The target is a Sigma-70-like protein from Bacteroidales.

Target sequence: MDTYAKQVSDYLSLMTDTTLLVSEHDKANMDILITMLGEVDKDIICAYFGIFGKPKQTPDDIAAKYKITPQDVLTIIEKDLRKIAITPEWQMMRLSFSPTIKRKLAHGIR

Starting minibinder, 79 residues: SRAIRERHRRVYRQIVDQFRNDPEVTDISGRIVRVSDEVFEVIVRFLDGGVPQEIVFFFSSESAENFLGLIEELAREKA

The predicted pose of the binder on its target:
């Protein structure tokens, strides 16, 4: 996964793991960005990360639902995250992140 | 889509307005670097109260080109 998609991936993992760290305003903005991907892509992203009311699911479970391979699921997720990463909205969110959030996104690069 | 492009345009203009509206921001400049077919970096440098700062933004080609144009316009306004 490239560096740009990885930043978004790490942020979505924070939303799952540390819900109090991420503001409701930022969660609402991310919901908009994910919704703009389309219904199927939104379902896949939200299921994979366990966000916005969906329980976390494995690539195998998601793949079975759509009759695709687990690798296809991971490829779709990477492409979707890259699409979010290059949006002006994501750039604006990055500028506004607290130092605590910024430090946690650096950990996800590893 | 056309609606998404219009929303994107409003947002990167808002980013540039944050620099424009900050009187401590001086000597602003930008340059564009193509990272891939999909990702373009715009490297923005400026002084914040006399202290050098650098922010790397990344966008699609269209957004990066338009954002750079707005930064260059701002640089002329503040010169």
């Amino acid at each position: 996964m490239d560096t740009y998609a990885k930043q978004v991936s790490d942020y979505l993992s924070l939303m799952t793991d540390t819900t109090l760290l991420v503001s409701e305003h930022d969660k609402a903005n991310m919901d908009i960005l994910i919704t703009m991907l389309g219904e199927v892509d939104k379902d896949i992203i939200c299921a994979y990360f366990g966000i916005f009311g969906k329980p976390k699911q494995t690539p195998d479970d998601i793949a079975a639902k759509y009759k695709i391979t687990p690798q296809d699921v991971l490829t779709i997720i990477e492409k979707d995250l890259r699409k979010i990463a290059i949006t002006p909205e994501w750039q604006m969110m990055r500028l506004s992140f607290s130092p605590t959030i910024k430090r946690k996104l650096a950990h996800g690069i590893r | 889509s056309r609606a998404i492009r219009e929303r994107h345009r409003r947002v990167y203009r808002q980013i540039v307005d944050q620099f424009r509206n900050d009187p401590e921001v001086t000597d602003i400049s930008g340059r564009i670097v193509r990272v891939s077919d999909e990702v373009f970096e715009v490297i923005v440098r400026f002084l914040d109260g006399g202290v050098p700062q650098e922010i790397v933004f990344f966008f699609s080609s269209e957004s990066a080109e338009n954002f750079l144009g707005l930064i260059e316009e701002l640089a002329r306004e503040k010169a």

All structures and outcomes here come from computation, so they are plausible predictions that no measurement has verified.

Step 1 puts aspartate in place of the binder's Ser36, a first-strand residue with no lasting hold on the target. The binder is now predicted to bind the target more readily. Asp36 forms a salt bridge with the target's Arg82, and this pairing of opposite charges probably explains the gain. The variant becomes the parent, the design on which further swaps are made.

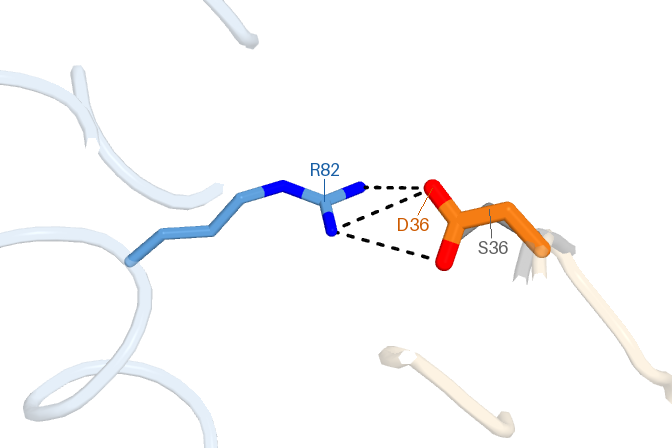
Aspartate in place of Ser36 near the target's Arg82, with the old side chain gray, the new one orange and target residues blue. Only one of the repeated predictions is pictured each time, with dashes for its possible hydrogen bonds; a bond that most other predictions lack is treated as absent in the text.

Step 2 tries phenylalanine in place of Ile15, in the first helix, and tryptophan in place of Phe58, in the third strand. Ile15 touches the target's Gln91 and Met92, and Phe58 its Tyr4, Ala85, Gln91 and Arg94. The variant is expected to lose much affinity. Phe15 keeps only Met92, which the binder's Gln14 releases, while Trp58 reaches the target's Gln7 and hydrogen-bonds to its Ala85 backbone. Either larger ring may disturb the fit.

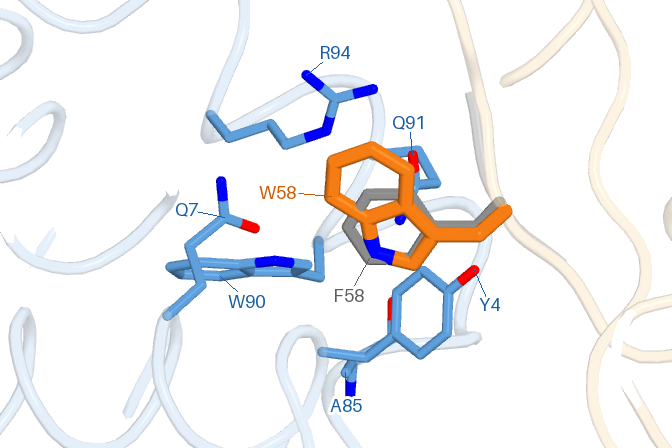
Tryptophan in place of Phe58, among the target's Tyr4, Gln7, Ala85, Gln91 and Arg94.

Step 3 enters tyrosine in place of both Gln18 and Ser63. These helical residues only graze the target, the former at Met92 and Leu95, the latter at Pro88. Predicted verdict: a greatly impaired binder. The tyrosines settle against Leu95 and Pro88 respectively, but the binder's Val11 and Gln14 leave Met92. The added bulk may displace the first helix.

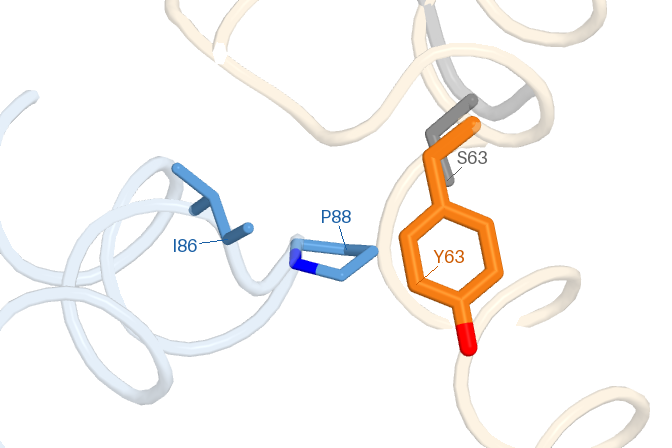
Tyrosine in place of Ser63, with the target's Ile86 and Pro88.

Step 4 sets alanine in place of Phe58, whose ring lies among the target's Tyr4, Ala85, Gln91 and Arg94, and arginine in place of Ser61, a second-helix residue without a stable contact. For this variant, the modelled interface binds better, and both swaps join the parent. Ala58 retains Tyr4 and the backbone hydrogen bond to Gln91, while Arg61 finds no regular partner. A small residue may let the strand sit more comfortably, though neither swap is tested alone.

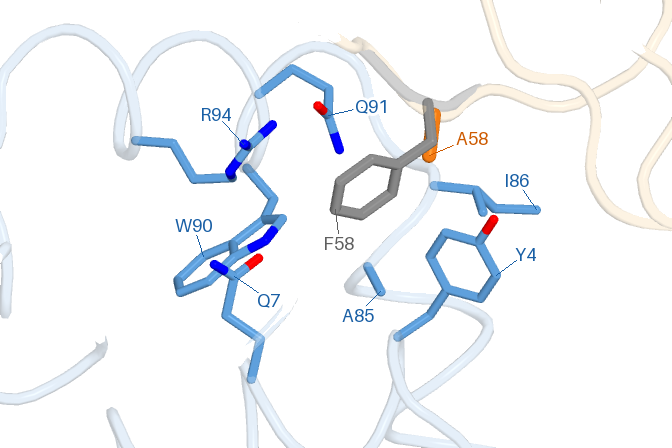
Alanine in place of Phe58, facing the target's Tyr4, Ala85, Gln91 and Arg94.

Step 5 has asparagine in place of His8, which rests on the target's Pro88 from the first helix. With asparagine installed, the design is predicted to prove an inferior binder. Asn8 still meets Pro88, so the contacts alone do not explain the decline.

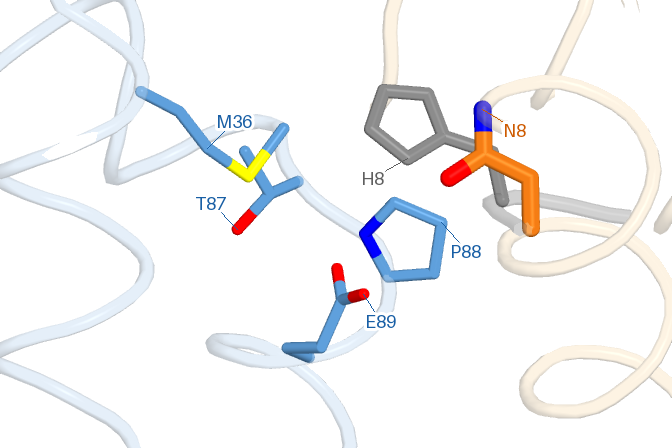
Asparagine in place of His8, near the target's Thr87, Pro88 and Glu89.

Step 6 combines glutamate in place of Gln14, which touches the target's Met92, with asparagine in place of Asp36, the partner of its Arg82. In the model, the binder now binds less readily. Glu14 stays on Met92, but neutral Asn36 loses the salt bridge. This agrees with step 1 on the value of a negative charge at 36, although Glu14 may share the cost.

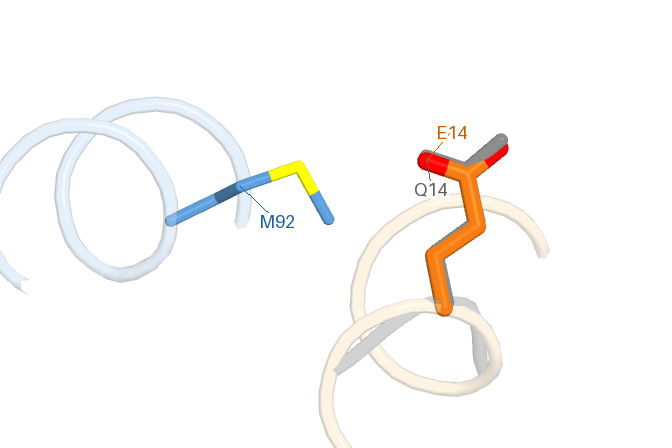
Glutamate in place of Gln14, beside the target's Met92.

Step 7 brings methionine in place of Val11 and leucine in place of Ala58. Val11, in the first helix, sits against the target's Pro88, Glu89 and Met92, and Ala58 against its Tyr4. The variant is expected to lose a great deal of affinity. Both positions keep their partners, and Leu58 adds the target's Ala85 and Ile86. However, the binder's Glu38, Val39 and Phe59 part from the target's Arg82, Tyr4 and Pro88 respectively, suggesting that extra volume pushes neighbours away.

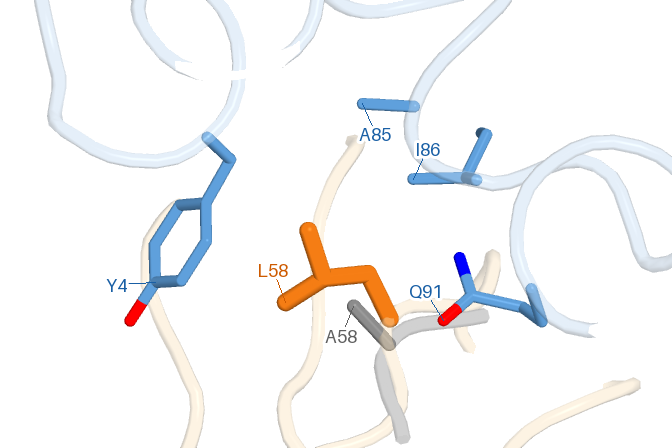
Leucine in place of Ala58, with the target's Tyr4, Ala85, Ile86 and Gln91.

Step 8 enters arginine in place of His8, next to the target's Pro88, and tyrosine in place of Phe57, a third-strand residue lying on its Leu95. Computed verdict: a severely impaired binder. Arg8 adds the target's Thr87 and a salt bridge to its Glu89, and Tyr57 remains on Leu95. These contacts leave the loss unexplained, though partly burying new polar groups could be costly.

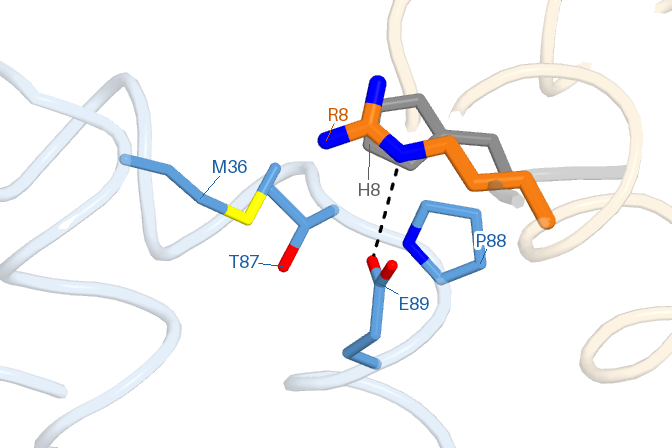
Arginine in place of His8, near the target's Thr87, Pro88 and Glu89.

Step 9 tests leucine in place of Val11, which meets the target's Pro88, Glu89 and Met92, and serine in place of Phe57, which covers its Leu95. For this variant, the predicted interface binds far worse. Leu11 keeps the same neighbours, but Ser57 hardly reaches the target. The binder's Ile4 and Ile55 also lose the target's Met36 and Leu95 respectively. Uncovering hydrophobic Leu95 is a likely cause, and the longer Leu11 may contribute.

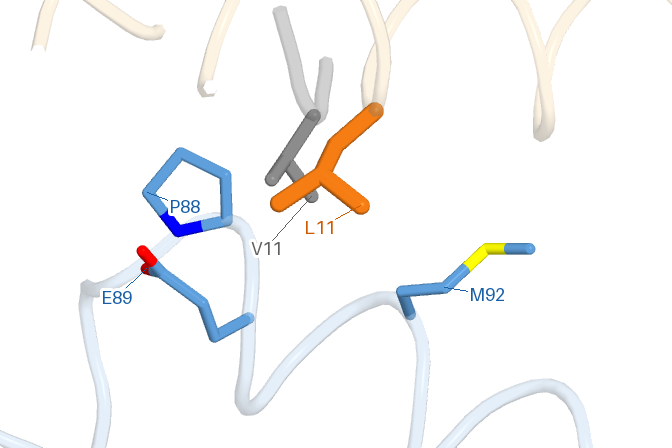
Leucine in place of Val11, facing the target's Pro88, Glu89 and Met92.

Step 10 puts aspartate in place of Glu38, a loop residue salt-bridged to the target's Arg82, and isoleucine in place of Val39, which touches its Tyr4, Arg82 and Ile86 from the second strand. With both installed, the design is predicted to prove a roughly equivalent binder, and the parent stays. Ile39 preserves valine's contacts, while the shorter Asp38 drops the bridge. That bridge may be dispensable while Asp36 pairs with the same arginine.

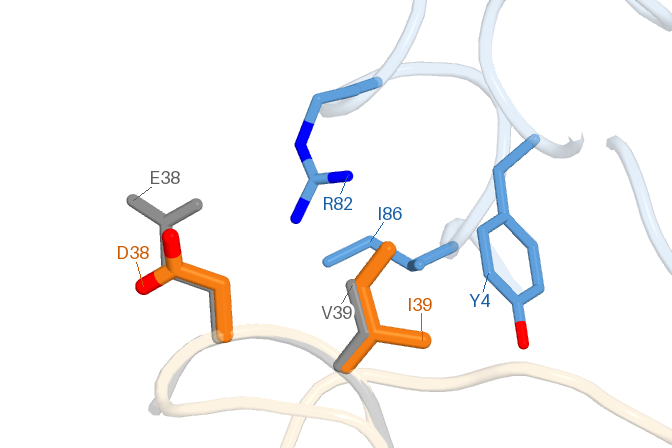
Aspartate in place of Glu38 and isoleucine in place of Val39, with the target's Tyr4, Arg82 and Ile86.

Step 11 pairs arginine in place of His8, on the target's Pro88, with proline in place of Ala58, which contacts its Tyr4 and Gln91. The binder is now computed to bind less readily. Arg8 bridges to the target's Glu89 and Pro58 keeps alanine's contacts, but the binder's Val35 and Ile55 slip off the target's Tyr4 and Leu95. Proline suits strands poorly and may distort this one, though its effect cannot be separated from arginine's.

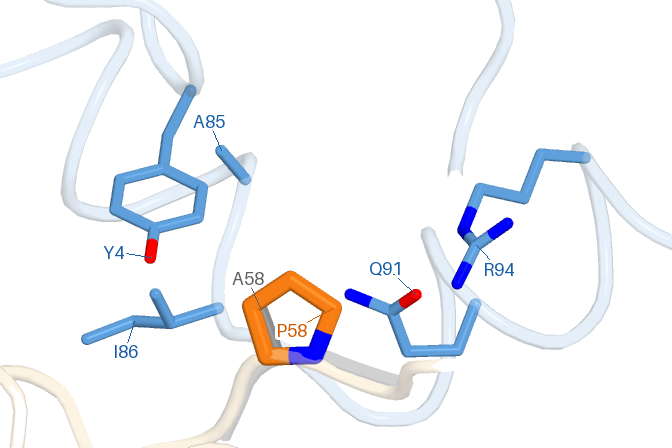
Proline in place of Ala58, among the target's Tyr4, Ala85, Ile86, Gln91 and Arg94.

Step 12 sets glycine in place of Val35, which leans on the target's Tyr4, and glutamine in place of Asp36, which pairs with its Arg82. The variant is expected to lose affinity sharply. The model cannot place it reliably on the target, so its contacts are unknown. Removing a hydrophobic side chain and a charge together plausibly unmoors the first strand.

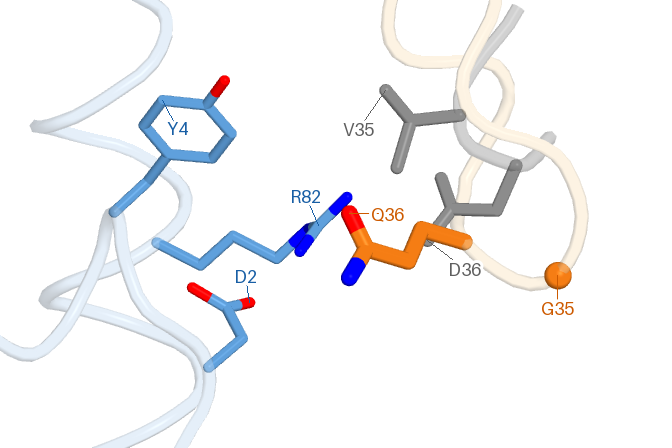
Glycine in place of Val35 and glutamine in place of Asp36, with the target's Asp2, Tyr4 and Arg82.

Step 13 enters valine in place of Gln14, on the target's Met92, and phenylalanine in place of Val39, amid its Tyr4, Arg82 and Ile86. Predicted verdict: a heavily impaired binder. Both new residues keep those partners, but the binder's Ile4, Val35 and Glu38 lose the target's Met36, Tyr4 and Arg82 respectively. A site that accepts isoleucine may still be too tight for a ring.

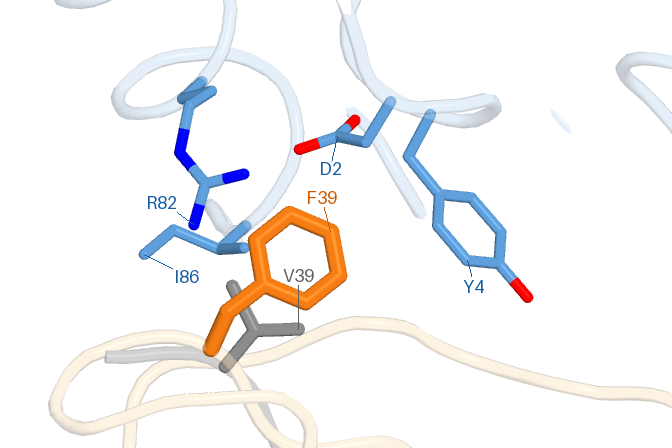
Phenylalanine in place of Val39, near the target's Tyr4, Arg82 and Ile86.

Step 14 tries glutamate in place of Gln14, which contacts the target's Met92, and phenylalanine in place of Gln18, which skims its Met92 and Leu95. For this variant, the modelled interface binds worse. Glu14 now only brushes Met92, and Phe18 makes no persistent contact. Both variants carrying Glu14 fall behind, hinting that a charge is unwelcome beside methionine, although neither isolates it.

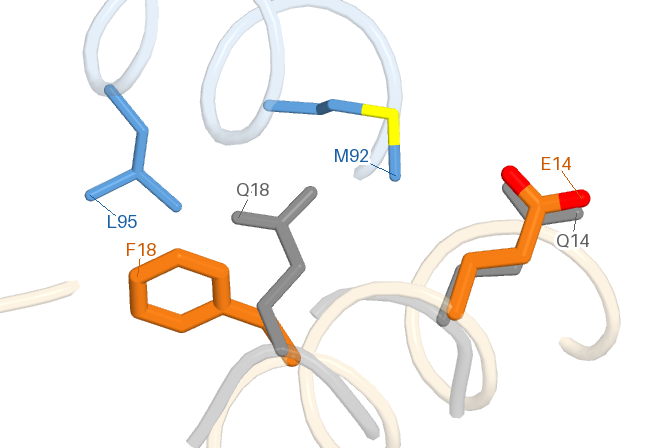
Glutamate in place of Gln14 and phenylalanine in place of Gln18, with the target's Met92 and Leu95.

Step 15 has lysine in place of Asp48, a second-strand residue with no settled target contact, and glutamine in place of Ile55, which touches the target's Leu95 from the third strand. With these installed, the design is predicted to prove a superior binder, and it becomes the parent. Gln55 stays against Leu95 and hydrogen-bonds to the backbone of the target's Arg110, while the binder's Val56 loses touch with that arginine. The new bond may help, but so may the charge reversal at 48, even though Lys48 has no direct partner.

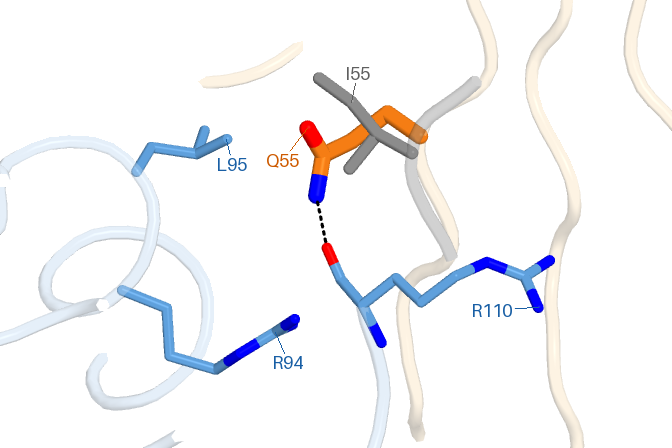
Glutamine in place of Ile55, beside the target's Arg94, Leu95 and Arg110.

Step 16 puts alanine in place of Val11, on the target's Pro88, Glu89 and Met92, and lysine in place of Glu38, bridged to its Arg82. The binder is predicted to bind about as before, and neither swap is kept. Ala11 gives up Met92, Lys38 forms no bridge, and the binder's Arg7 loses its bridge to Glu89. New contacts may compensate: Arg7 reaches the target's Ile32, and the binder's His8 gains the target's Thr87 and Glu89.

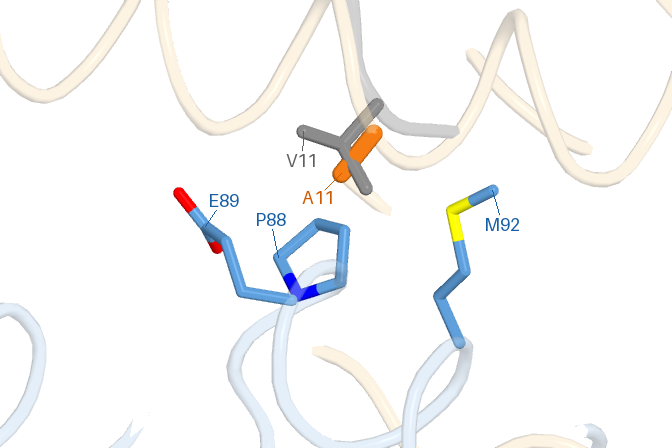
Alanine in place of Val11, facing the target's Pro88, Glu89 and Met92.

Step 17 tests tryptophan in place of Phe57, the ring over the target's Leu95. The variant is expected to lose affinity. Trp57 holds Leu95 and adds the target's Gln91, while the binder's Ile15 loses both. The larger ring appears to take space that Ile15 was using.

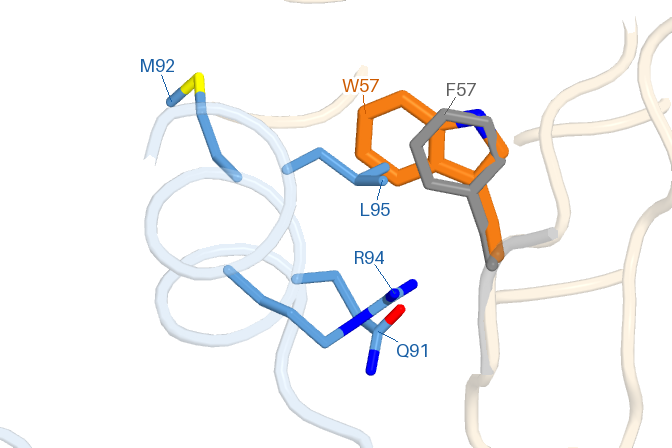
Tryptophan in place of Phe57, among the target's Gln91, Met92, Arg94 and Leu95.

Step 18 enters arginine in place of His8 and tyrosine in place of Phe57 on the current parent, where the old residues touch the target's Pro88 and Leu95 respectively. Computed verdict: an impaired binder. Arg8 again bridges to the target's Glu89 and Tyr57 keeps Leu95, but the binder's Ile15 leaves the target's Gln91 and Leu95. The resemblance to step 17 suggests crowding from position 57.

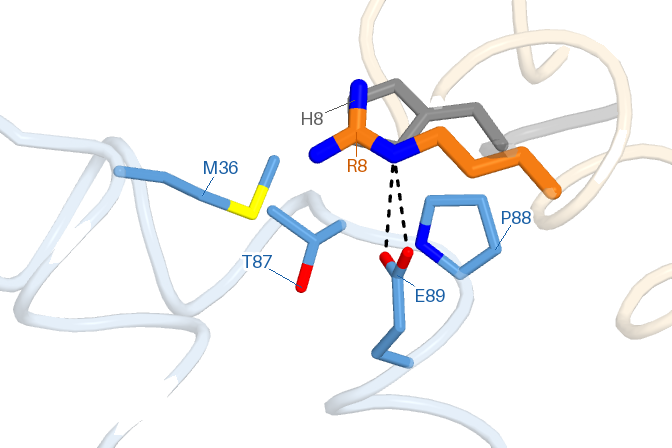
Arginine in place of His8, with the target's Met36, Thr87, Pro88 and Glu89.

The best design overall is the parent from step 15, which carries Asp36, Lys48, Gln55, Ala58 and Arg61 and is predicted to bind far better than the start.

Final sequence: SRAIRERHRRVYRQIVDQFRNDPEVTDISGRIVRVDDEVFEVIVRFLKGGVPQEQVFAFSRESAENFLGLIEELAREKA

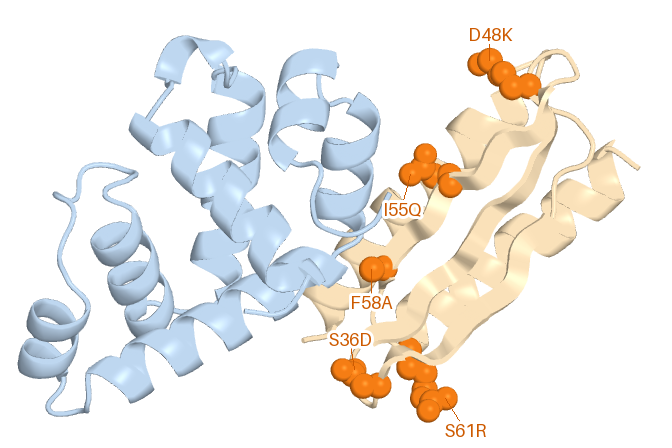
The whole final complex, with the target pale blue, the binder pale orange and side chains that differ from the start as orange spheres.

The predictions favor a binder that covers the target's stretch from Pro88 to Leu95 with closely fitting, largely hydrophobic side chains. In the binder's first helix, that means keeping His8, a small residue such as valine at 11, neutral Gln14 and Ile15. In its third strand, phenylalanine is preferred at 57 and alanine at 58, with backbone hydrogen bonds to the target's Gln91 and Arg94. Glutamine at 55 can add a bond to the target's Arg110.

Around the target's Tyr4 and Arg82, the predictions favor the binder's Val35, valine or isoleucine at 39, and a negative charge at 36, the only gain traced to a single swap. The charge at 38 seems less important. They disfavor variants with larger rings at 15 or 57, aromatics at 18 or 39, arginine at 8, and bulk or proline at 58, although most of this evidence comes from paired swaps. On this target, a new contact often brings no predicted benefit when it displaces those already in place.